Target, an archaeal LmbE family protein: MNYLFISAHTDDAEFGAGATISRLVEEGNTINVIAFSYCGNKELKDEMRMSCNKLGVNGVILAMNNKVRLFSEVRQGILEVMIGIKKDIDIDTVFTFSKHDIHQDHKVIYEETLRAFKHKTIYGYSFPQNCFSFSSDSFFKVEKKHLDNKIKALQQYKSQRYRLYMSPEFIKSNAIYRGLQAGCKYAECFEVIRQII

Starting nanobody (VHH): QVQLQESGGGLVQAGGSLRLSCAASGQTFLIVTVGWFRQAPGKEREFVALINFYQGTTYYADSVQGRFTISRDNAETTVYLQMNSLKPEDTAVYYCAADSAAVDDDPSNYDYWGQGTQVTVSS

Predicted structure:
Amino acid sequence: MNYLFISAHTDDAEFGAGATISRLVEEGNTINVIAFSYCGNKELKDEMRMSCNKLGVNGVILAMNNKVRLFSEVRQGILEVMIGIKKDIDIDTVFTFSKHDIHQDHKVIYEETLRAFKHKTIYGYSFPQNCFSFSSDSFFKVEKKHLDNKIKALQQYKSQRYRLYMSPEFIKSNAIYRGLQAGCKYAECFEVIRQII
Amino acid sequence: QVQLQESGGGLVQAGGSLRLSCAASGQTFLIVTVGWFRQAPGKEREFVALINFYQGTTYYADSVQGRFTISRDNAETTVYLQMNSLKPEDTAVYYCAADSAAVDDDPSNYDYWGQGTQVTVSS
């Protein structure tokens, strides 16, 4: 199957779904990641490519380089880019932000994802720092090797290594917490925005 | 992986016109930005023009603004550089470059490069 993982800024897809991405690649699926900002920073652009490569992502597309916290000013442009991506690559399932994510750029991406990817299955990331409400609807069971790949991928972002949510301890603890809910050792959890079976 | 092939270079009289082509092949869905660069003998490579495939935006070096037009053929993954009102100082090897990000006029930001095509403008 063909999966699209959407990042507003670099690292969003890897943080939200890095172990799930690793599992899906292992299962023989095609994974593409798109982003809408790398802060004009060539190092972040290169780090995102290295990070996604560690996960086995097929294509990394940084389609725009919007200013952080100003995506609402370029909403129509973001929609047009998403429509263009949908025409250029096969997509069965999209991962985006939760409807409950409080980050203003994530809200724009969430809303435009719904408009651009009609008739596609859509999941929403669980970002604990932004999602104080969240519908724990879908659990992707993952193994230790998939978590290890997520940790290695996130470690490519050298400037972000000291953040609590980037730490191996947090990543493992969050996966164990979601594993408990799913009746397994490790899982990642998603909101179901739309499901087409 | 993306491969780029330039064509359309040659010899032209000052005030004349040429149209360069950049044909892309391989994983062409990765192409977000295509740029044209040029290098005259003994000089550094300089930016000419760029186009962003998804946003449709274009940007030109001051030295070519109003004379050169970058465009895209969506039916083929081909980018054109229409060069009008050519001057002897436009003489250079012209390179097509591409990247999977929305990038600027800095050649270090482009991952994929063509082999170049010679443009010679005589007095």

The site centred on a target strand, G59 to L62, with helical K45 and R49 on one side and a mostly nonpolar helical patch on the other. In the starting model, the binder's CDR3 paired with the strand, S100 and A102 making main-chain hydrogen bonds with target L62. Binder D99 formed salt bridges with target K45 and R49, and binder D111 with that same arginine. CDR1 laid F29 against target G59, I61 and I89, while CDR2 set Y54 on target V81, G84 and I85.

Numbering is sequential along each chain rather than by an antibody scheme. All structures and changes in binding were computed, and none was checked by experiment.

## Round 1: V32A and N109R

The V32A/N109R variant of the binder was predicted to lose a great deal of affinity, leaving the starting design as the running best. V32 had rested on target A63, and the backbone of N109 had hydrogen-bonded to target K45. The variant could not be placed reliably. Trimming the valine may have loosened the packing, or the arginine may have been repelled by the target's lysines.

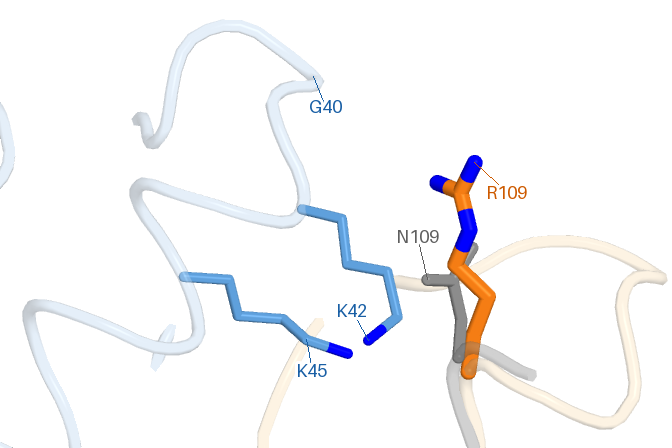
N109R beside target G40, K42 and K45, with the old side chain gray, the new one orange and target residues blue. Throughout, dashed lines are the polar contacts of just the one model drawn; the description keeps to bonds found in a majority of the models.

## Round 2: Y54R and S108K

In the prediction, the Y54R/S108K variant seemed to bind about as strongly as the running best, and it was not kept. R54 still lay against target V81 and I85, lost G84, and replaced the tyrosine's hydrogen bond to target D88 with a salt bridge. Its long aliphatic stem and charged tip plausibly made an even trade. Binder position 108 only grazed target K42 with either side chain.

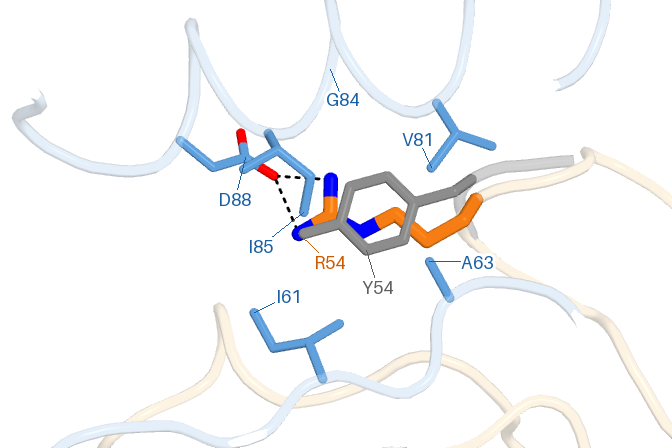
Y54R with target V81, G84, I85 and D88.

## Round 3: A101I and S108T

With A101I and S108T, computed binding went down sharply. A101 had been tucked against target K45 and L62, between the binder's strand-pairing residues, whereas S108 was peripheral. A branched isoleucine may have been too bulky there, though no dependable complex emerged to show it.

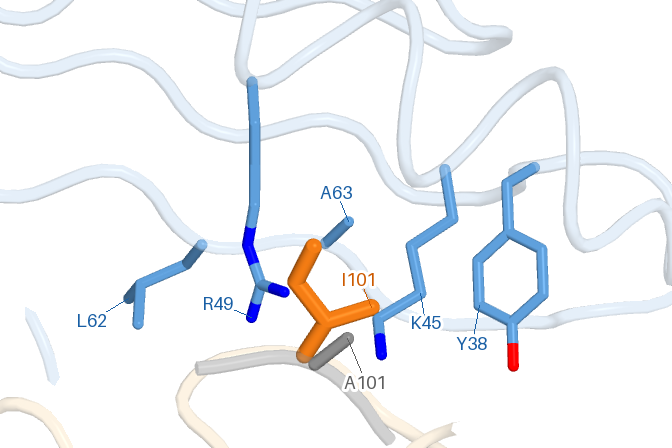
A101I among target Y38, K45, R49 and L62.

## Round 4: L30N and D99E

The L30N/D99E variant lost much of its predicted affinity. N30 exchanged packing on target G59 for a hydrogen bond to the backbone of target V60, and E99 kept the salt bridges. Further off, binder F29 left target I61, and binder Y54 shifted from target G84 and D88 toward I61 and A63. Either edit could have nudged the binder out of its seat.

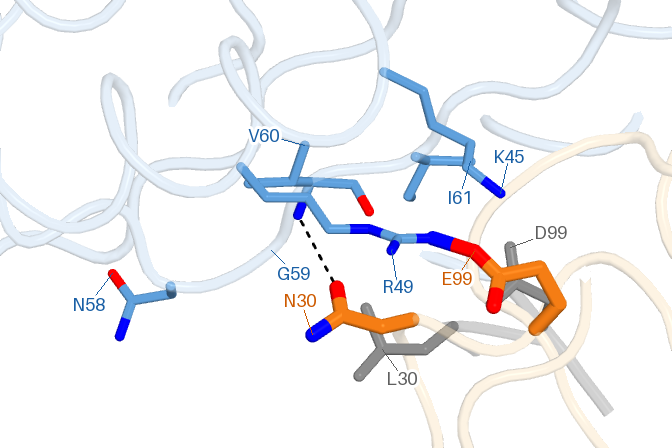
L30N and D99E with target K45, R49, G59 and V60.

## Round 5: L30F and D99W

The L30F/D99W variant appeared, by computation, to bind far less strongly than the running best. Its position on the target was uncertain. Tryptophan cannot replace the charge pairing of D99 with target K45 and R49, which is the likelier cause, although a larger ring against target G59 may also have hurt.

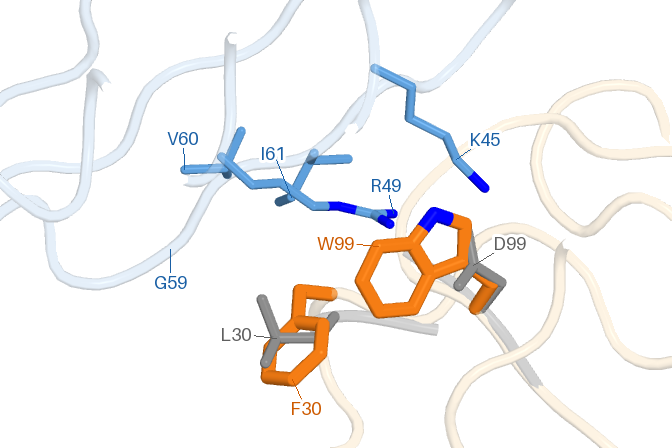
L30F and D99W laid onto the earlier design's pose, near target K45, R49 and G59.

## Round 6: N52H and Y54W

With N52H and Y54W, predicted binding went up, and both edits entered the running best. W54 kept the tyrosine's contacts, including the hydrogen bond to target D88, and also reached target I61 and A63. An indole offers a broader nonpolar face while retaining a donor, which seemed to suit this patch. Binder R72 also gained a salt bridge to target D88. N52 had just brushed target A63 and H52 made no lasting contact, but its contribution was not isolated.

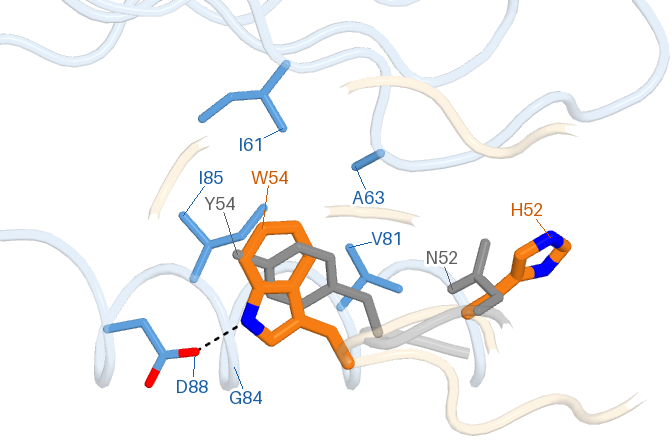
Y54W and N52H with target I61, A63, V81, I85 and D88.

## Round 7: W54G and S100D

The W54G/S100D variant suffered a large loss of predicted affinity. No trustworthy pose was found. Glycine removed the ring spanning the target's strand and helix. Aspartate might have suited target R49, to which S100 had hydrogen-bonded, but it would also bring a charge near the strand's carbonyls.

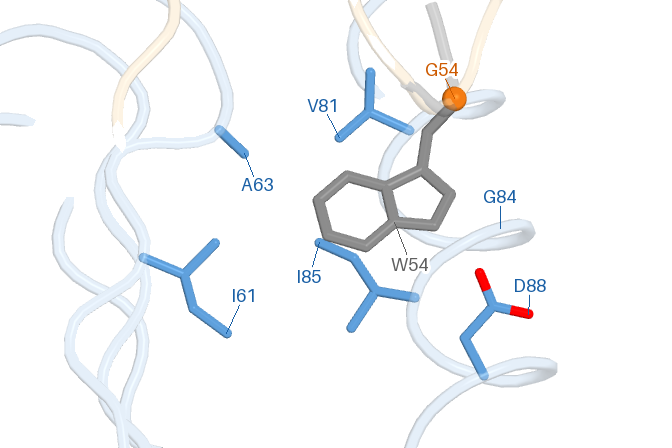
W54G laid onto the earlier design's pose, with target I61, A63, V81, I85 and D88.

## Round 8: W54V and D104E

As modelled, the W54V/D104E variant seemed to bind less strongly than the running best. V54 held target A63 and V81 and picked up M64 and G77, but gave up I61, G84, I85 and D88. The salt bridges from binder R72 to target D88 and binder D99 to target K45 also went. A new hydrogen bond from E104 to target N65 apparently could not compensate.

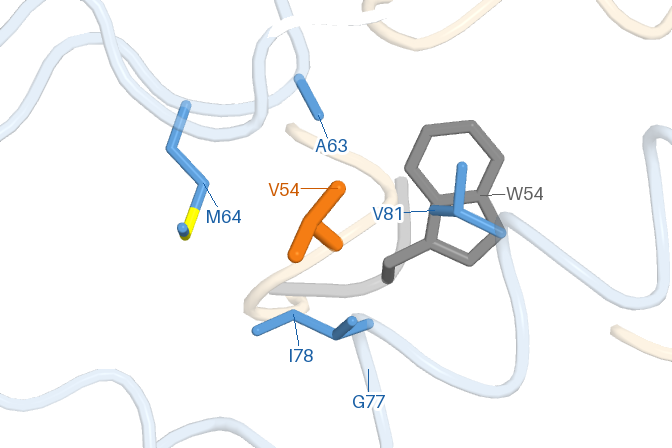
W54V near target A63, M64, G77 and V81, with the old binder laid onto the new pose.

## Round 9: S100Y and A102Y

With S100Y and A102Y, expected binding fell steeply. The main-chain pairing survived, and the rings added packing, Y100 on target K45, R49, V60 and L62, and Y102 on target A63. However, target R49 lost both its hydrogen bond to binder S100 and its salt bridge to binder D99. The extra bulk may have cost more in polar contacts than it repaid.

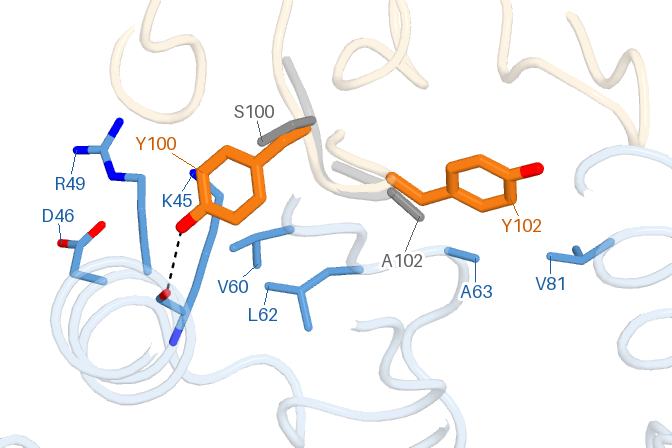
S100Y and A102Y with target K45, R49, V60, L62 and A63.

## Round 10: F29L and S100N

The F29L/S100N variant was computed to lose affinity. L29 reached only target I89, where phenylalanine had also covered G59 and I61. N100 preserved the serine's bonds to target R49 and L62 and also bonded to the V60 backbone, so the thinner CDR1 packing was the more likely cause.

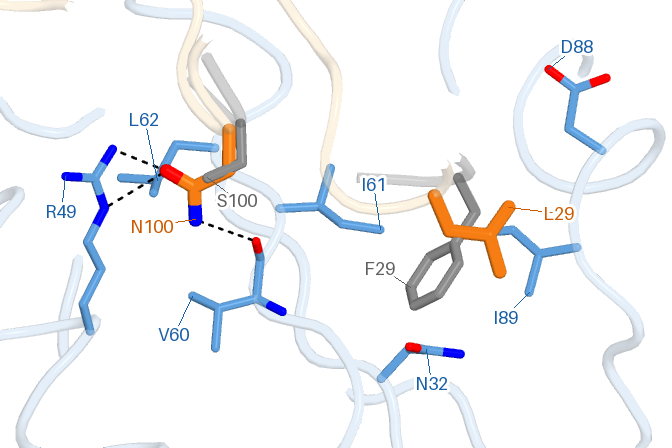
S100N and F29L with target R49, V60, I61, L62 and I89.

## Round 11: L30R and N109S

The prediction had the L30R/N109S variant binding much more weakly than the running best. R30 stayed on target G59 and added a hydrogen bond to the backbone of target N58, while S109 retained the main-chain bond to target K45. Binder F29, though, lifted off target G59 and I61. That may have contributed, but the contacts did not fully explain so large a drop.

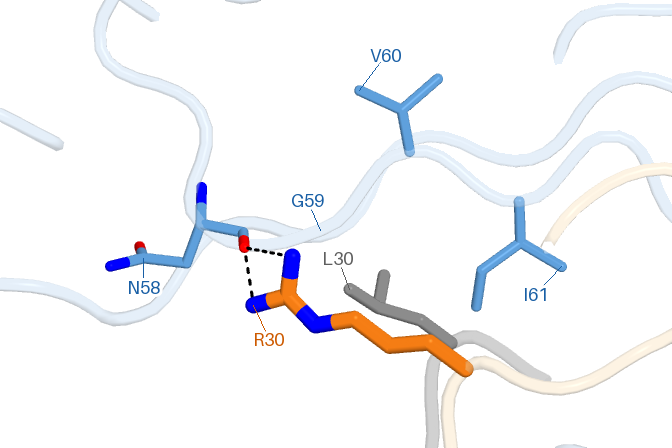
L30R alongside target N58, G59, V60 and I61.

## Round 12: F29M and A101P

With F29M and A101P, modelled binding dropped a long way. The variant had no well-defined placement, so any explanation is conjecture. Methionine lacks the flat ring that had covered target G59, I61 and I89, and proline could have distorted the CDR3 segment paired with target L62.

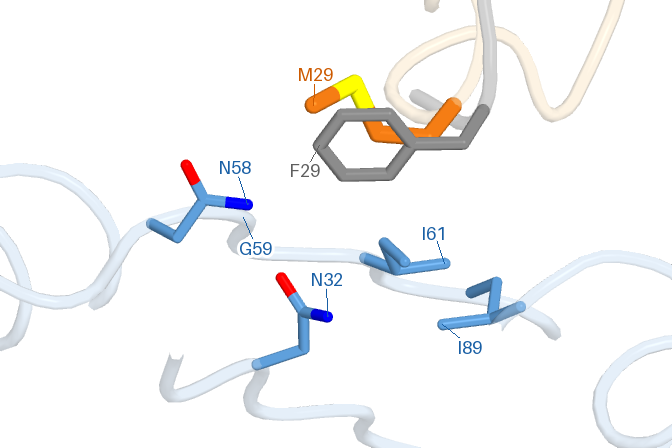
F29M laid onto the earlier design's pose, near target G59, I61 and I89.

## Round 13: S100Y and A102P

The S100Y/A102P variant lost heavily in predicted affinity. Y100 again traded the hydrogen bond to target R49 for packing. P102 touched target Y38, M64 and N65 but, having no amide hydrogen, lost the main-chain bond to L62. Target D88 also parted from binder W54 and R72. Both Y100 variants fared badly, though each also altered position 102.

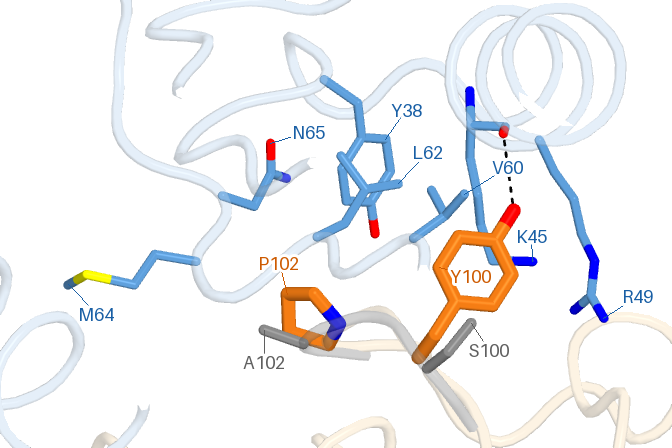
S100Y and A102P with target Y38, R49, L62, M64 and N65.

## Round 14: D99N and S108E

The D99N/S108E variant seemed, in the model, to bind far more weakly than the running best. It gave no reliable complex. Asparagine keeps roughly the shape of D99 without the charge that paired with target K45 and R49. Since S108 had scarcely met target K42, the lost salt bridges were the more plausible cause.

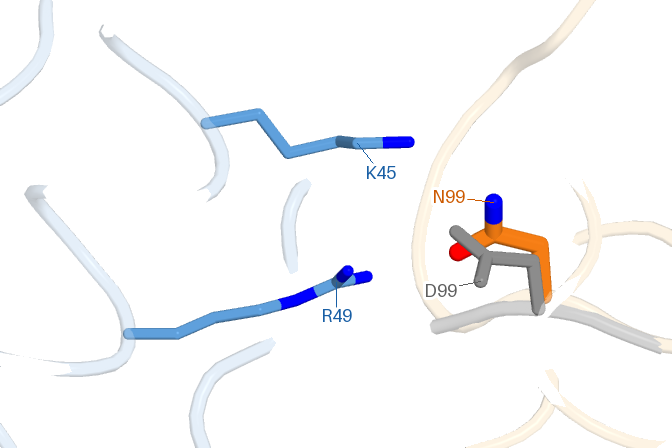
D99N laid onto the earlier design's pose, facing target K45 and R49.

## Round 15: Q55L and A102Q

With Q55L and A102Q, predicted binding rose, and both edits were carried forward. L55 kept the contact with target M64 and extended to G77 and V81, a nonpolar surface suited to leucine. Q102 retained its main-chain bonds to target Y38 and L62 and its packing on M64, adding a hydrogen bond to the backbone of target N65. Binder H52 now bonded to the backbone of target A63, although binder R72 lost its salt bridge. Either edit, or both, could account for the gain.

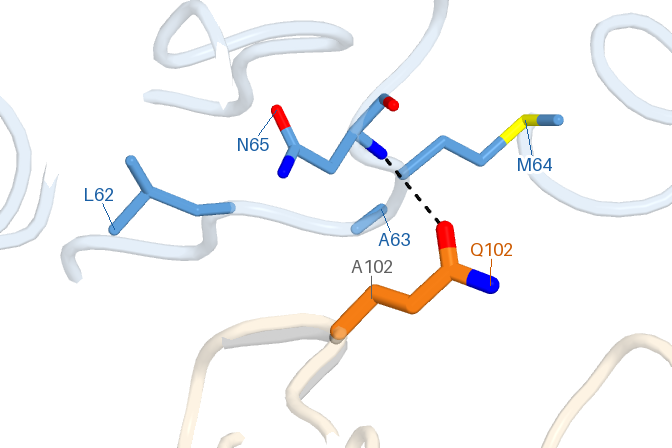
A102Q beside target L62, A63, M64 and N65.

## The final design

The best design overall carried N52H, Y54W, Q55L and A102Q: QVQLQESGGGLVQAGGSLRLSCAASGQTFLIVTVGWFRQAPGKEREFVALIHFWLGTTYYADSVQGRFTISRDNAETTVYLQMNSLKPEDTAVYYCAADSAQVDDDPSNYDYWGQGTQVTVSS

Its interface was modelled with confidence, and it was predicted to bind more strongly than the start.

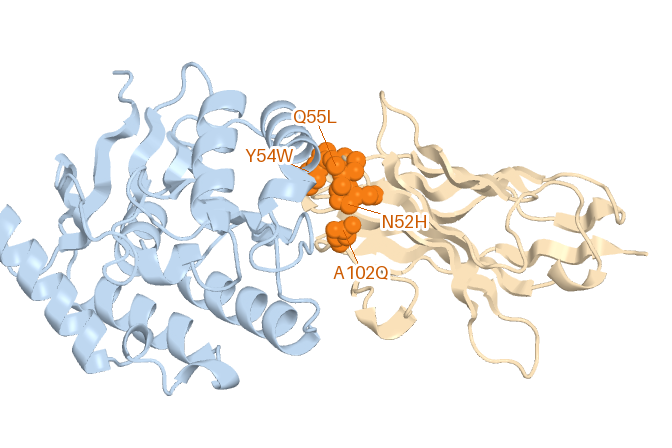
The whole final complex, with the target pale blue, the binder pale orange and side chains that differ from the start as orange spheres.

Because edits came in pairs, the preferences of individual positions remained inferences. On the target's nonpolar surface, the predictions favored phenylalanine at binder position 29, leucine at 30 and 55, and a large side chain at 54 able to pack while bonding to target D88, best of all tryptophan accompanied by H52. Along the target strand, they favored small binder residues at 100 and 101, and glutamine at 102 with its main-chain amide free to pair with target L62. Opposite target K45 and R49 they favored aspartate at 99; even the variant with glutamate did much worse.

The predictions went against variants that shrank binder positions 29 or 54, neutralized 99, or put aromatic rings or proline into 100 to 102. New contacts tended to pay off when the existing strand pairing, CDR3 salt bridges and aromatic packing stayed in place.